# A nanobody against bleomycin resistance protein

The target was bleomycin resistance protein: MERKSHLLKGIPVLASLNIKKTVDFYQTKLGFNRLGYLDDNYAVIARDNFVVHFWKCNDKIHPENTSCYVDVEDIDTLYKELKTFGVIHPNGTLKNHPYGMREFAILDLDGNLIKFGQEIEN

The starting binder was a 118-residue nanobody: QVQLVESGGGLVQAGGSLRLSCAASGSTSSINGMGWYRQAPGKQRDFLAVIYRDGSTYYADSVKGRFTISRDNAKNTAYLQMNSLKVEDTAVYYCAAITNPLYIDLYWGQGTQVTVSS

The two are predicted to dock like this:
């Protein structure tokens, strides 16, 4: 009998200079209102089906060079929501791109880049 | 399989106090943490406080200093002591049990209404 393994989902692990401040930012500005593991060195938070982890770092080079990409349903509504908190990356406003995605990006408090995208139908 | 039942909600005047309880039953040995959330009409469900198996706690900044989470491990019960209540604290309060903190695998109660009158 042959068993077949399945990868289920990816969970990004981003860097944080201060775990408590990161959790507060994601809860209040990005709507990540579900909390899992938390201590001074590590956090697990989620919004909808998207779970993200944070490890405590001591150098901003880590968050400034870390990013992830999030697939989104109804990206226009999300953009309108997040725009009100002033978190949109100045070079990452909502646009359609020639590779078939509608995208925008944010920077979190420590410089992690979060890209959001939705496949353009047609 | 974990079941959660909240109690202790009700009507209270601004400045008053309430103590909420959340009794867990079922597979309670799998619970790694218990937390409280609230949802005001037309808003998202907001995190308030969590207490982990080792007794460590974390609070949202909006309630820090006014709310205290605690637990009684023998009774599998978490408590939320709410002091200095404000009208903006009016919401349905939900208990949550965390069974896998790395995926945020949560079990929810049915909620208990808290109404703060001016």
């Amino acid at each position: 009998m042959e068993r077949k393994s399945h990868l289920l989902k990816g969970i990004p692990v981003l860097a944080s200079l201060n775990i408590k401040k990161t959790v507060d930012f994601y809860q209040t500005k990005l709507g990540f209102n579900r909390l899992g593991y938390l201590d001074d060195n590590y956090a697990v938070i989620a919004r909808d089906n998207f779970v993200v982890h944070f490890w405590k770092c001591n150098d901003k080079i880590h968050p400034e060079n870390t990013s992830c990409y999030v697939d989104v349903e109804d990206i226009d509504t999300l953009y309108k929501e997040l725009k009100t908190f002033g978190v949109i990356h100045p070079n990452g406003t909502l646009k359609n791109h020639p590779y078939g995605m509608r995208e925008f990006a944010i920077l979190d408090l420590d410089g992690n880049l979060i890209k959001f995208g939705q496949e353009i139908e047609n | 399989q974990v079941q959660l039942v909240e109690s202790g909600g009700g009507l209270v005047q601004a400045g008053g106090s309430l103590r909420l309880s959340c009794a867990a039953s079922g597979s309670t040995s799998s619970i790694n943490g218990m937390g409280w959330y609230r949802q005001a009409p037309g808003k998202q469900r907001d995190f308030l406080a969590v207490i982990y198996r080792d007794g460590s706690t974390y609070y949202a900044d909006s309630v820090k200093g006014r709310f205290t989470i605690s637990r009684d491990n023998a009774k599998n019960t978490a408590y939320l002591q709410m002091n200095s209540l404000k009208v903006e604290d009016t919401a349905v309060y939900y208990c949550a049990a965390i069974t896998n903190p790395l995926y945020i695998d949560l079990y929810w109660g049915q909620g208990t209404q808290v109404t703060v009158s001016s």

The site centred on a target strand running from Arg34 to Leu38, together with strand residues Val44 to Ala46, Val51 and His53, and a helix bearing Lys20. The nanobody met it with CDR2, CDR3 and part of its framework. Numbering is sequential along each chain. All structures and binding effects described here were predicted by computation, not measured.

## 1. Pro101 to Lys

Pro101, in CDR3, lay against target Tyr37 and shared a backbone hydrogen bond with it. Predicted binding after the change to Lys was essentially unchanged, and Pro was retained. Lysine kept both contacts, probably because a bond between backbones depends little on the side chain.

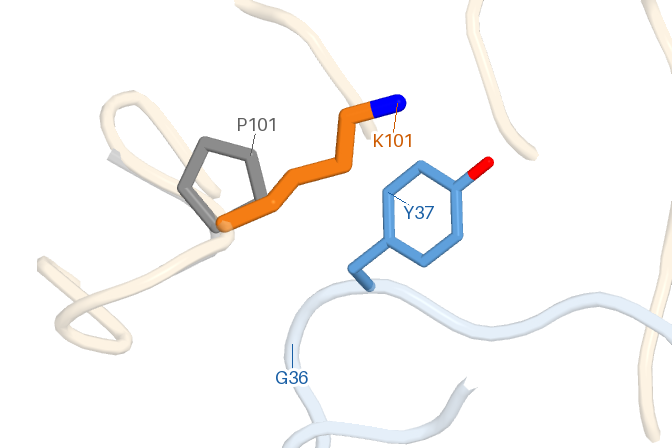
Pro101 to Lys beside target Gly36 and Tyr37, with the old side chain gray, the new one orange and target residues blue. Throughout, dashed lines are the polar contacts of just the one model drawn; the text follows the consensus of the predictions, so the two can differ.

## 2. Tyr103 to Leu

Tyr103, in CDR3, only grazed target Val51. Substituting Leu stabilized the modelled complex and was carried forward. Leucine lightly touched target Ile11 and Val51, while binder Leu102 gained contact with target Tyr37. A smaller aliphatic residue may have let the loop settle against this nonpolar surface.

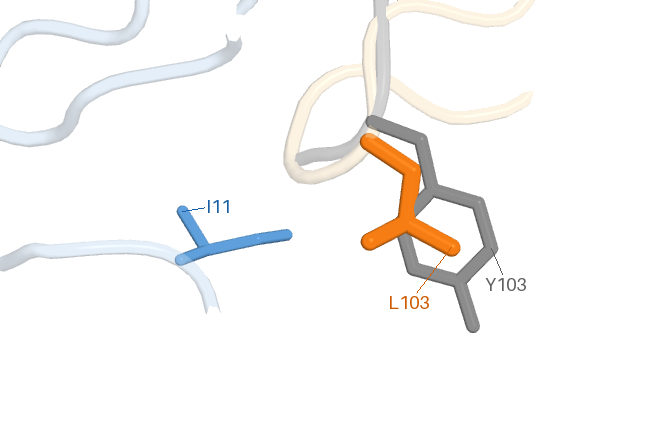
Tyr103 to Leu beside target Ile11.

## 3. Ile98 to Tyr

Ile98, in CDR3, rested on target Gly36. Computationally, the Tyr design bound far less favorably than the best design so far, so Ile stayed. Tyrosine contacted target Leu35 and Gly36 and hydrogen-bonded to the Leu35 backbone, while binder Tyr58 lost target Val23. Despite the added contacts, the ring may have been too bulky so near the strand.

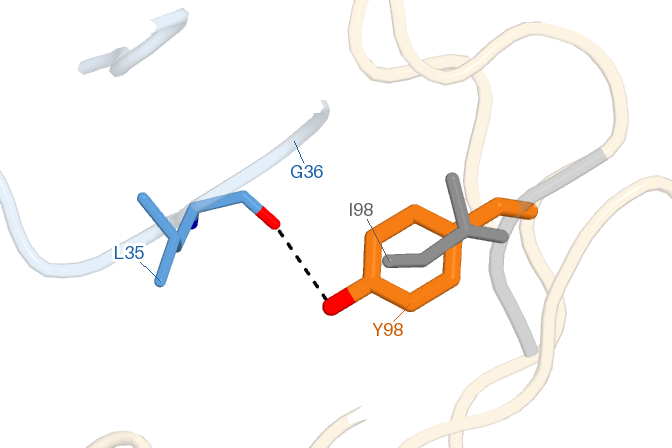
Ile98 to Tyr beside target Leu35 and Gly36.

## 4. Leu106 to Asp

Leu106, in CDR3, lay against target Arg34. Introducing Asp was predicted to raise binding, and it was kept. Aspartate formed a salt bridge with Arg34, and the backbone of binder Ile104 gained a hydrogen bond to the same residue. These gains apparently outweighed the contacts that binder Tyr37 and Tyr58 lost, chiefly with target Leu35.

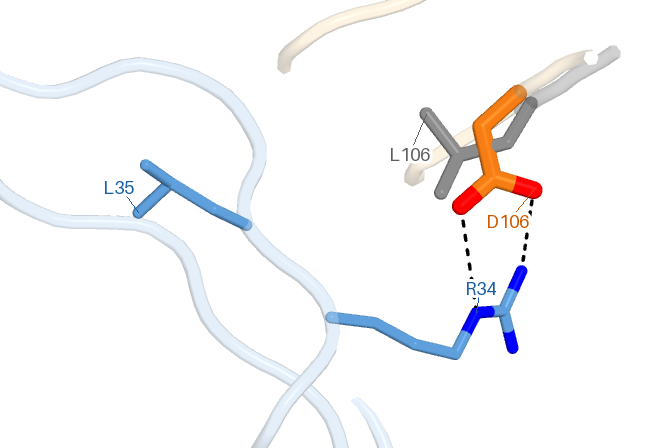
Leu106 to Asp beside target Arg34 and Leu35.

## 5. Tyr58 to Lys

Tyr58, in CDR2, packed against target Lys20 and Leu38. With Lys in place, the modelled binder underperformed the best design so far, and Tyr stayed. Lysine kept the Leu38 contact and formed a salt bridge with target Asp40, but lost Lys20, while binder Ile98 left target Gly36. The ion pair seemed a poor exchange for the ring's broad surface.

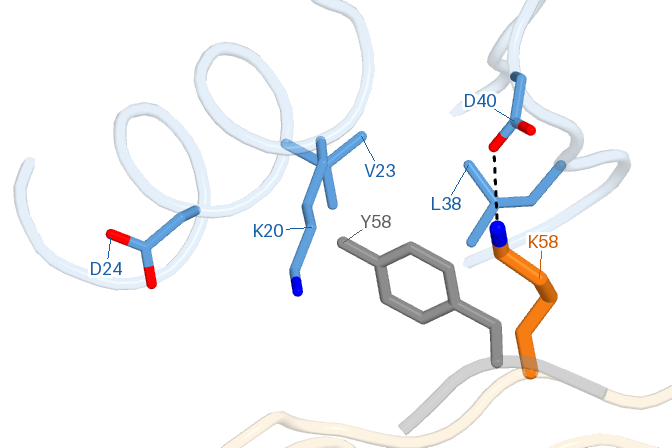
Tyr58 to Lys among target Lys20, Val23, Asp24, Leu38 and Asp40.

## 6. Asp106 to Arg

Asp106 held the salt bridge to target Arg34. Changing it to Arg greatly diminished predicted affinity and was rejected. No reliable binding geometry emerged, but repulsion between the two arginines was a plausible cause.

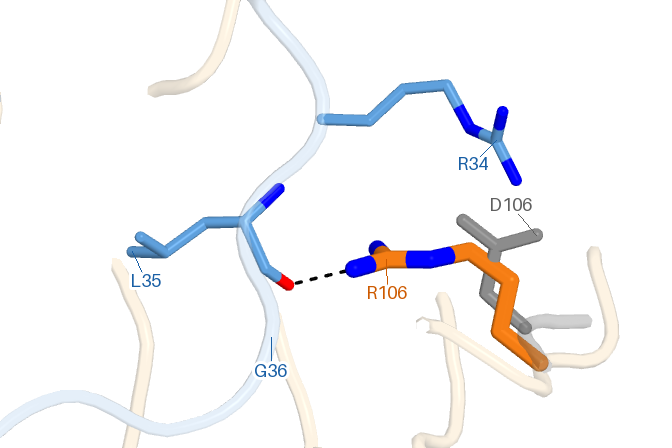
Asp106 to Arg beside target Arg34, Leu35 and Gly36.

## 7. Tyr52 to Phe

Tyr52, in CDR2, hydrogen-bonded to the target backbone at Gly36 and Leu38 and lay against target Tyr37 and Leu38. Computed binding after the change to Phe was about the same, and Tyr was retained. Phenylalanine lost the hydrogen bonds but packed against Gly36 and Leu38, suggesting that the ring mattered more than its hydroxyl.

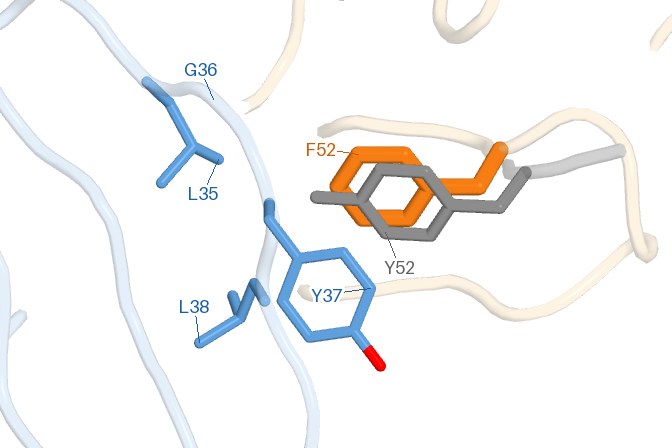
Tyr52 to Phe along target Leu35 to Leu38.

## 8. Asp106 to Gln

Asp106, still paired with target Arg34, was replaced by neutral Gln. This destabilized the predicted complex, so Asp remained. Glutamine only brushed target Arg34 and Leu35. Binder Tyr37 regained its hydrogen bond to the Leu35 backbone, which apparently did not make up for the salt bridge.

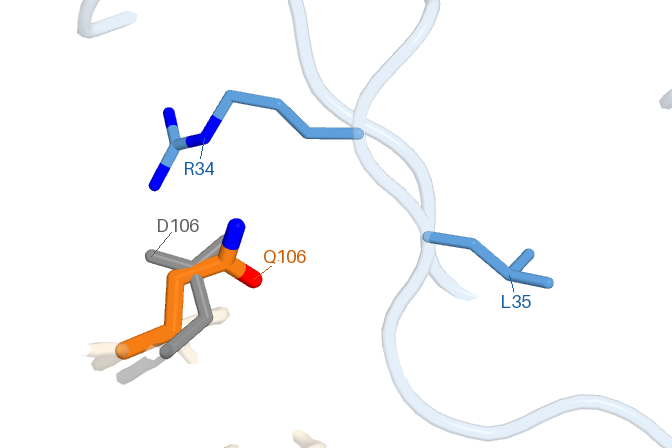
Asp106 to Gln beside target Arg34 and Leu35.

## 9. Ile104 to Asp

Ile104, in CDR3, nestled among target Arg34 to Gly36, Val44 to Ala46 and Val51, its backbone hydrogen-bonded to Arg34. The Asp design was computed to bind far less favorably than the best design so far and was discarded. It gave no dependable model of the complex, probably because burying a charge in this largely nonpolar patch was costly.

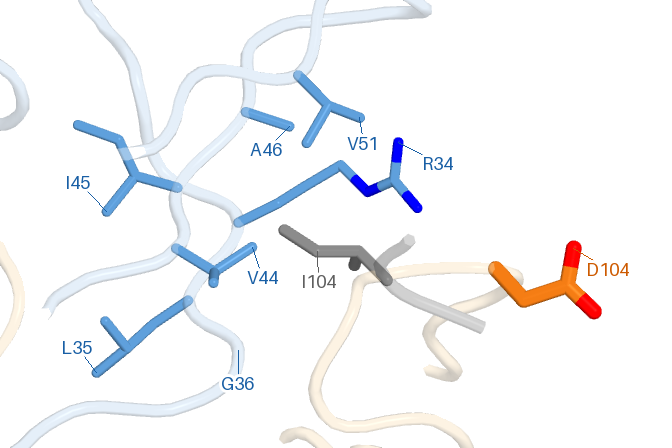
Ile104 to Asp among target Arg34 to Gly36, Val44 to Ala46 and Val51.

## 10. Tyr58 to Gly and Asp106 to Thr

Tyr58 contacted target Lys20 and Leu38, and Asp106 paired with target Arg34. Introducing Gly and Thr together sharply lowered predicted binding, and neither was kept. The binder could not be placed with confidence. Losing both a ring and a salt bridge could explain this, but their shares could not be separated.

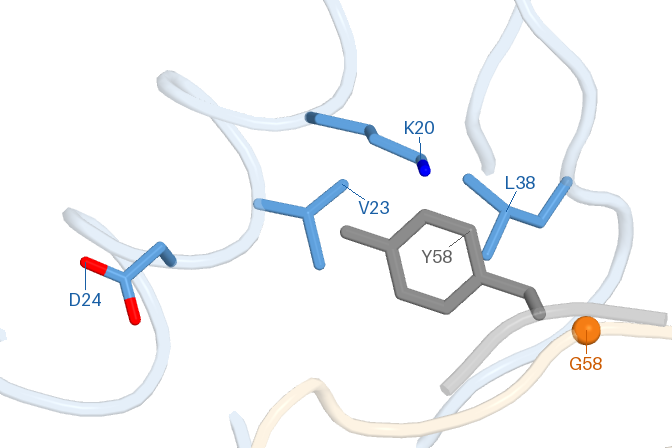
Tyr58 to Gly among target Lys20, Val23, Asp24 and Leu38.

## 11. Ile104 to Val and Asp106 to Leu

Ile104 occupied the nonpolar patch, and Asp106 paired with target Arg34. With Val and Leu in their places, the binder was predicted to outbind the best design so far, and both were carried forward. Valine kept all of isoleucine's contacts except target Leu35, and leucine packed against Arg34. Binder Tyr37 gained contacts with target Arg34 and Leu35, and binder Tyr58 with target Val23, although binder Tyr52 lost its hydrogen bond to target Leu38.

This design differed from design 2, already surpassed, only at position 104. That pointed to valine, whose smaller size may have allowed a closer fit.

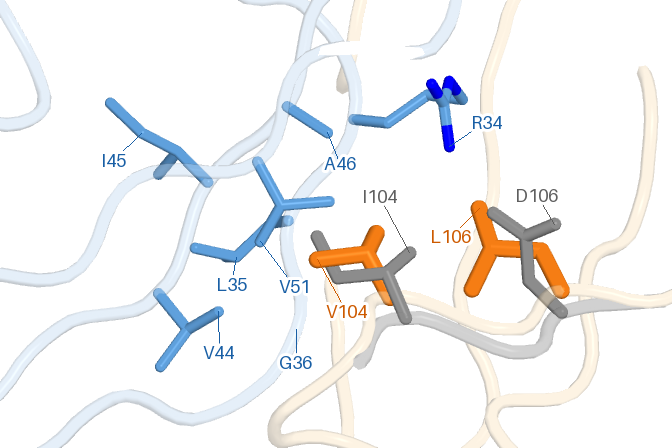
Ile104 to Val and Asp106 to Leu among target Arg34 to Gly36, Val44 to Ala46 and Val51.

## 12. Tyr52 to Asp

Tyr52 now hydrogen-bonded to the target backbone at Gly36 and rested on target Leu38. Asp diminished predicted affinity and was dropped. It made no lasting contact, and binder Pro101 and Val104 lost their backbone hydrogen bonds to the target. The ring may therefore have helped hold CDR3 against the strand.

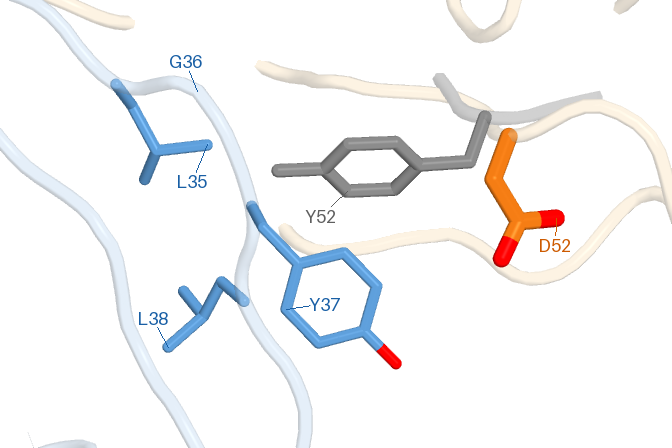
Tyr52 to Asp along target Leu35 to Leu38.

## 13. Pro101 to Phe

Pro101 lay against target Gly36 and Tyr37, with a backbone hydrogen bond to the latter. Predicted binding after the change to Phe was reduced, so Pro stayed. Phenylalanine kept these contacts, and binder Tyr52 regained its bond to target Leu38. The contacts did not explain the loss.

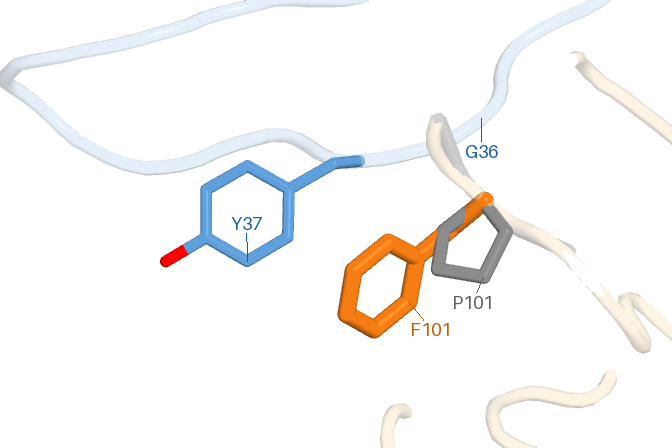
Pro101 to Phe beside target Gly36 and Tyr37.

## 14. Tyr52 to Trp

Tyr52, in contact with target Gly36 and Leu38, was replaced by Trp. This strongly destabilized the modelled complex and was rejected. Tryptophan lay on target Gly36 and Tyr37 without a hydrogen bond. In the binder framework, Asp61 gained a salt bridge to target Lys20, but Lys64 brought a like charge near it, and Tyr37 and Arg45 lost contacts with target Arg34 and Asn33, respectively. The larger ring probably shifted the whole nanobody.

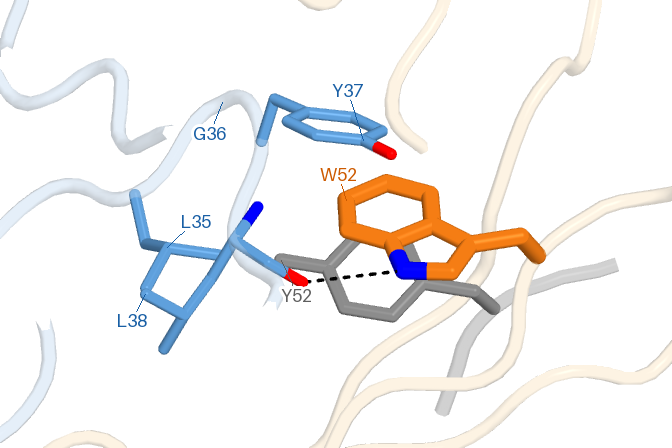
Tyr52 to Trp along target Leu35 to Leu38.

## 15. Leu103 to Lys

Leu103 lightly touched target Ile11 and Val51. Computationally, the Lys design bound less favorably than the best design so far, and Leu remained. Lysine grazed only Val51, and binder Val104 lost its backbone bond to target Arg34, despite new contacts elsewhere with target Leu35 and Leu38. A charge seemed ill suited to this nonpolar edge.

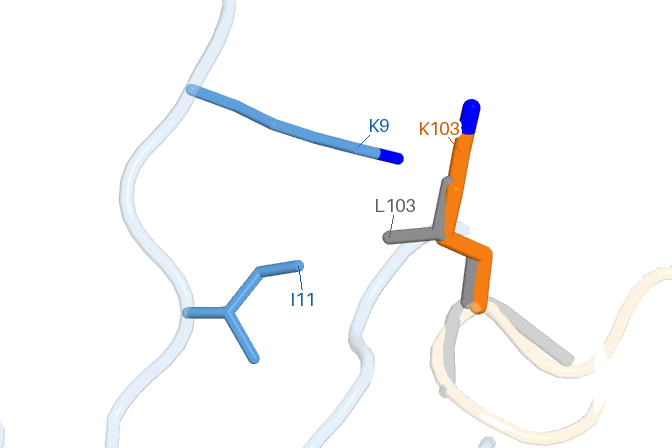
Leu103 to Lys beside target Lys9 and Ile11.

## 16. Val104 to Thr

Val104 contacted target Arg34, Gly36, Val44 to Ala46 and Val51. Thr diminished computed affinity and was not kept. Threonine hydrogen-bonded to Arg34, but its packing shrank to Val44, Ile45 and Ala46. Because the two side chains are similar in shape, the polar hydroxyl was the likely cause.

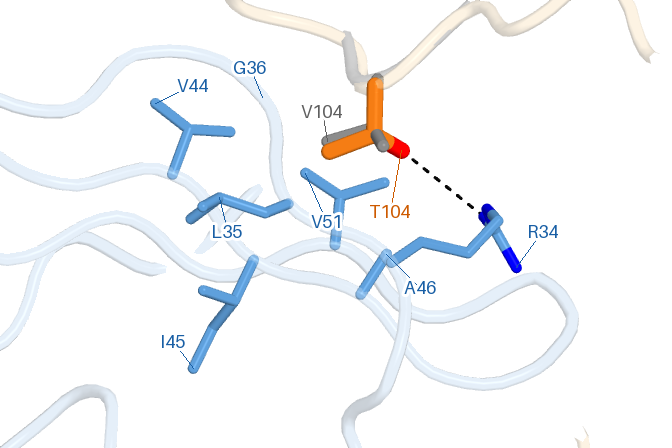
Val104 to Thr among target Arg34 to Gly36, Val44 to Ala46 and Val51.

## What the target wants from a binder

The best design overall was design 11: QVQLVESGGGLVQAGGSLRLSCAASGSTSSINGMGWYRQAPGKQRDFLAVIYRDGSTYYADSVKGRFTISRDNAKNTAYLQMNSLKVEDTAVYYCAAITNPLLVDLYWGQGTQVTVSS

It differed from the start by Tyr103 to Leu and Ile104 to Val and was predicted to bind far better, with a confidently modelled interface.

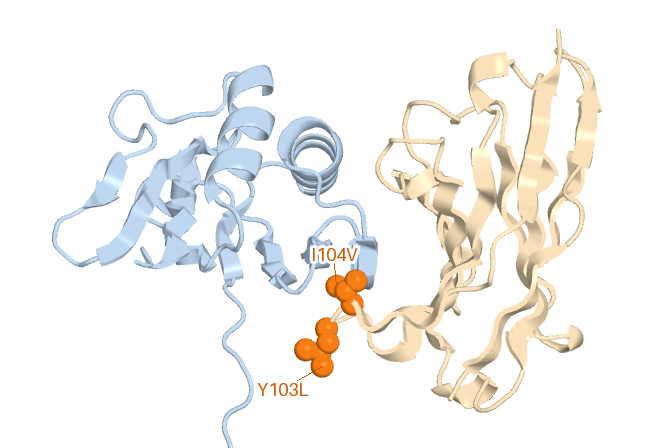
The whole final complex, with the target pale blue, the binder pale orange and the substituted Leu103 and Val104 side chains as orange spheres.

The predictions favored a binder that hydrogen-bonded to the target strand from Arg34 to Leu38 and covered it with closely sized nonpolar groups. In CDR3, position 104 did best with a small hydrophobic side chain, Val, supported by Leu103, Ile98 and Pro101, where Lys was also tolerated. Position 106 needed to engage target Arg34, by a salt bridge or by packing. Asp surpassed Leu there alongside Ile104 but was never tried with Val104. In CDR2, the predictions favored Tyr or Phe at 52 and Tyr at 58.

They disfavored polarity at 104, Lys at 58 or 103, Arg or Gln at 106, Asp or Trp at 52, and the aromatic rings tried at 98 and 101. A new hydrogen bond or salt bridge often failed to improve predicted binding when packing was lost elsewhere.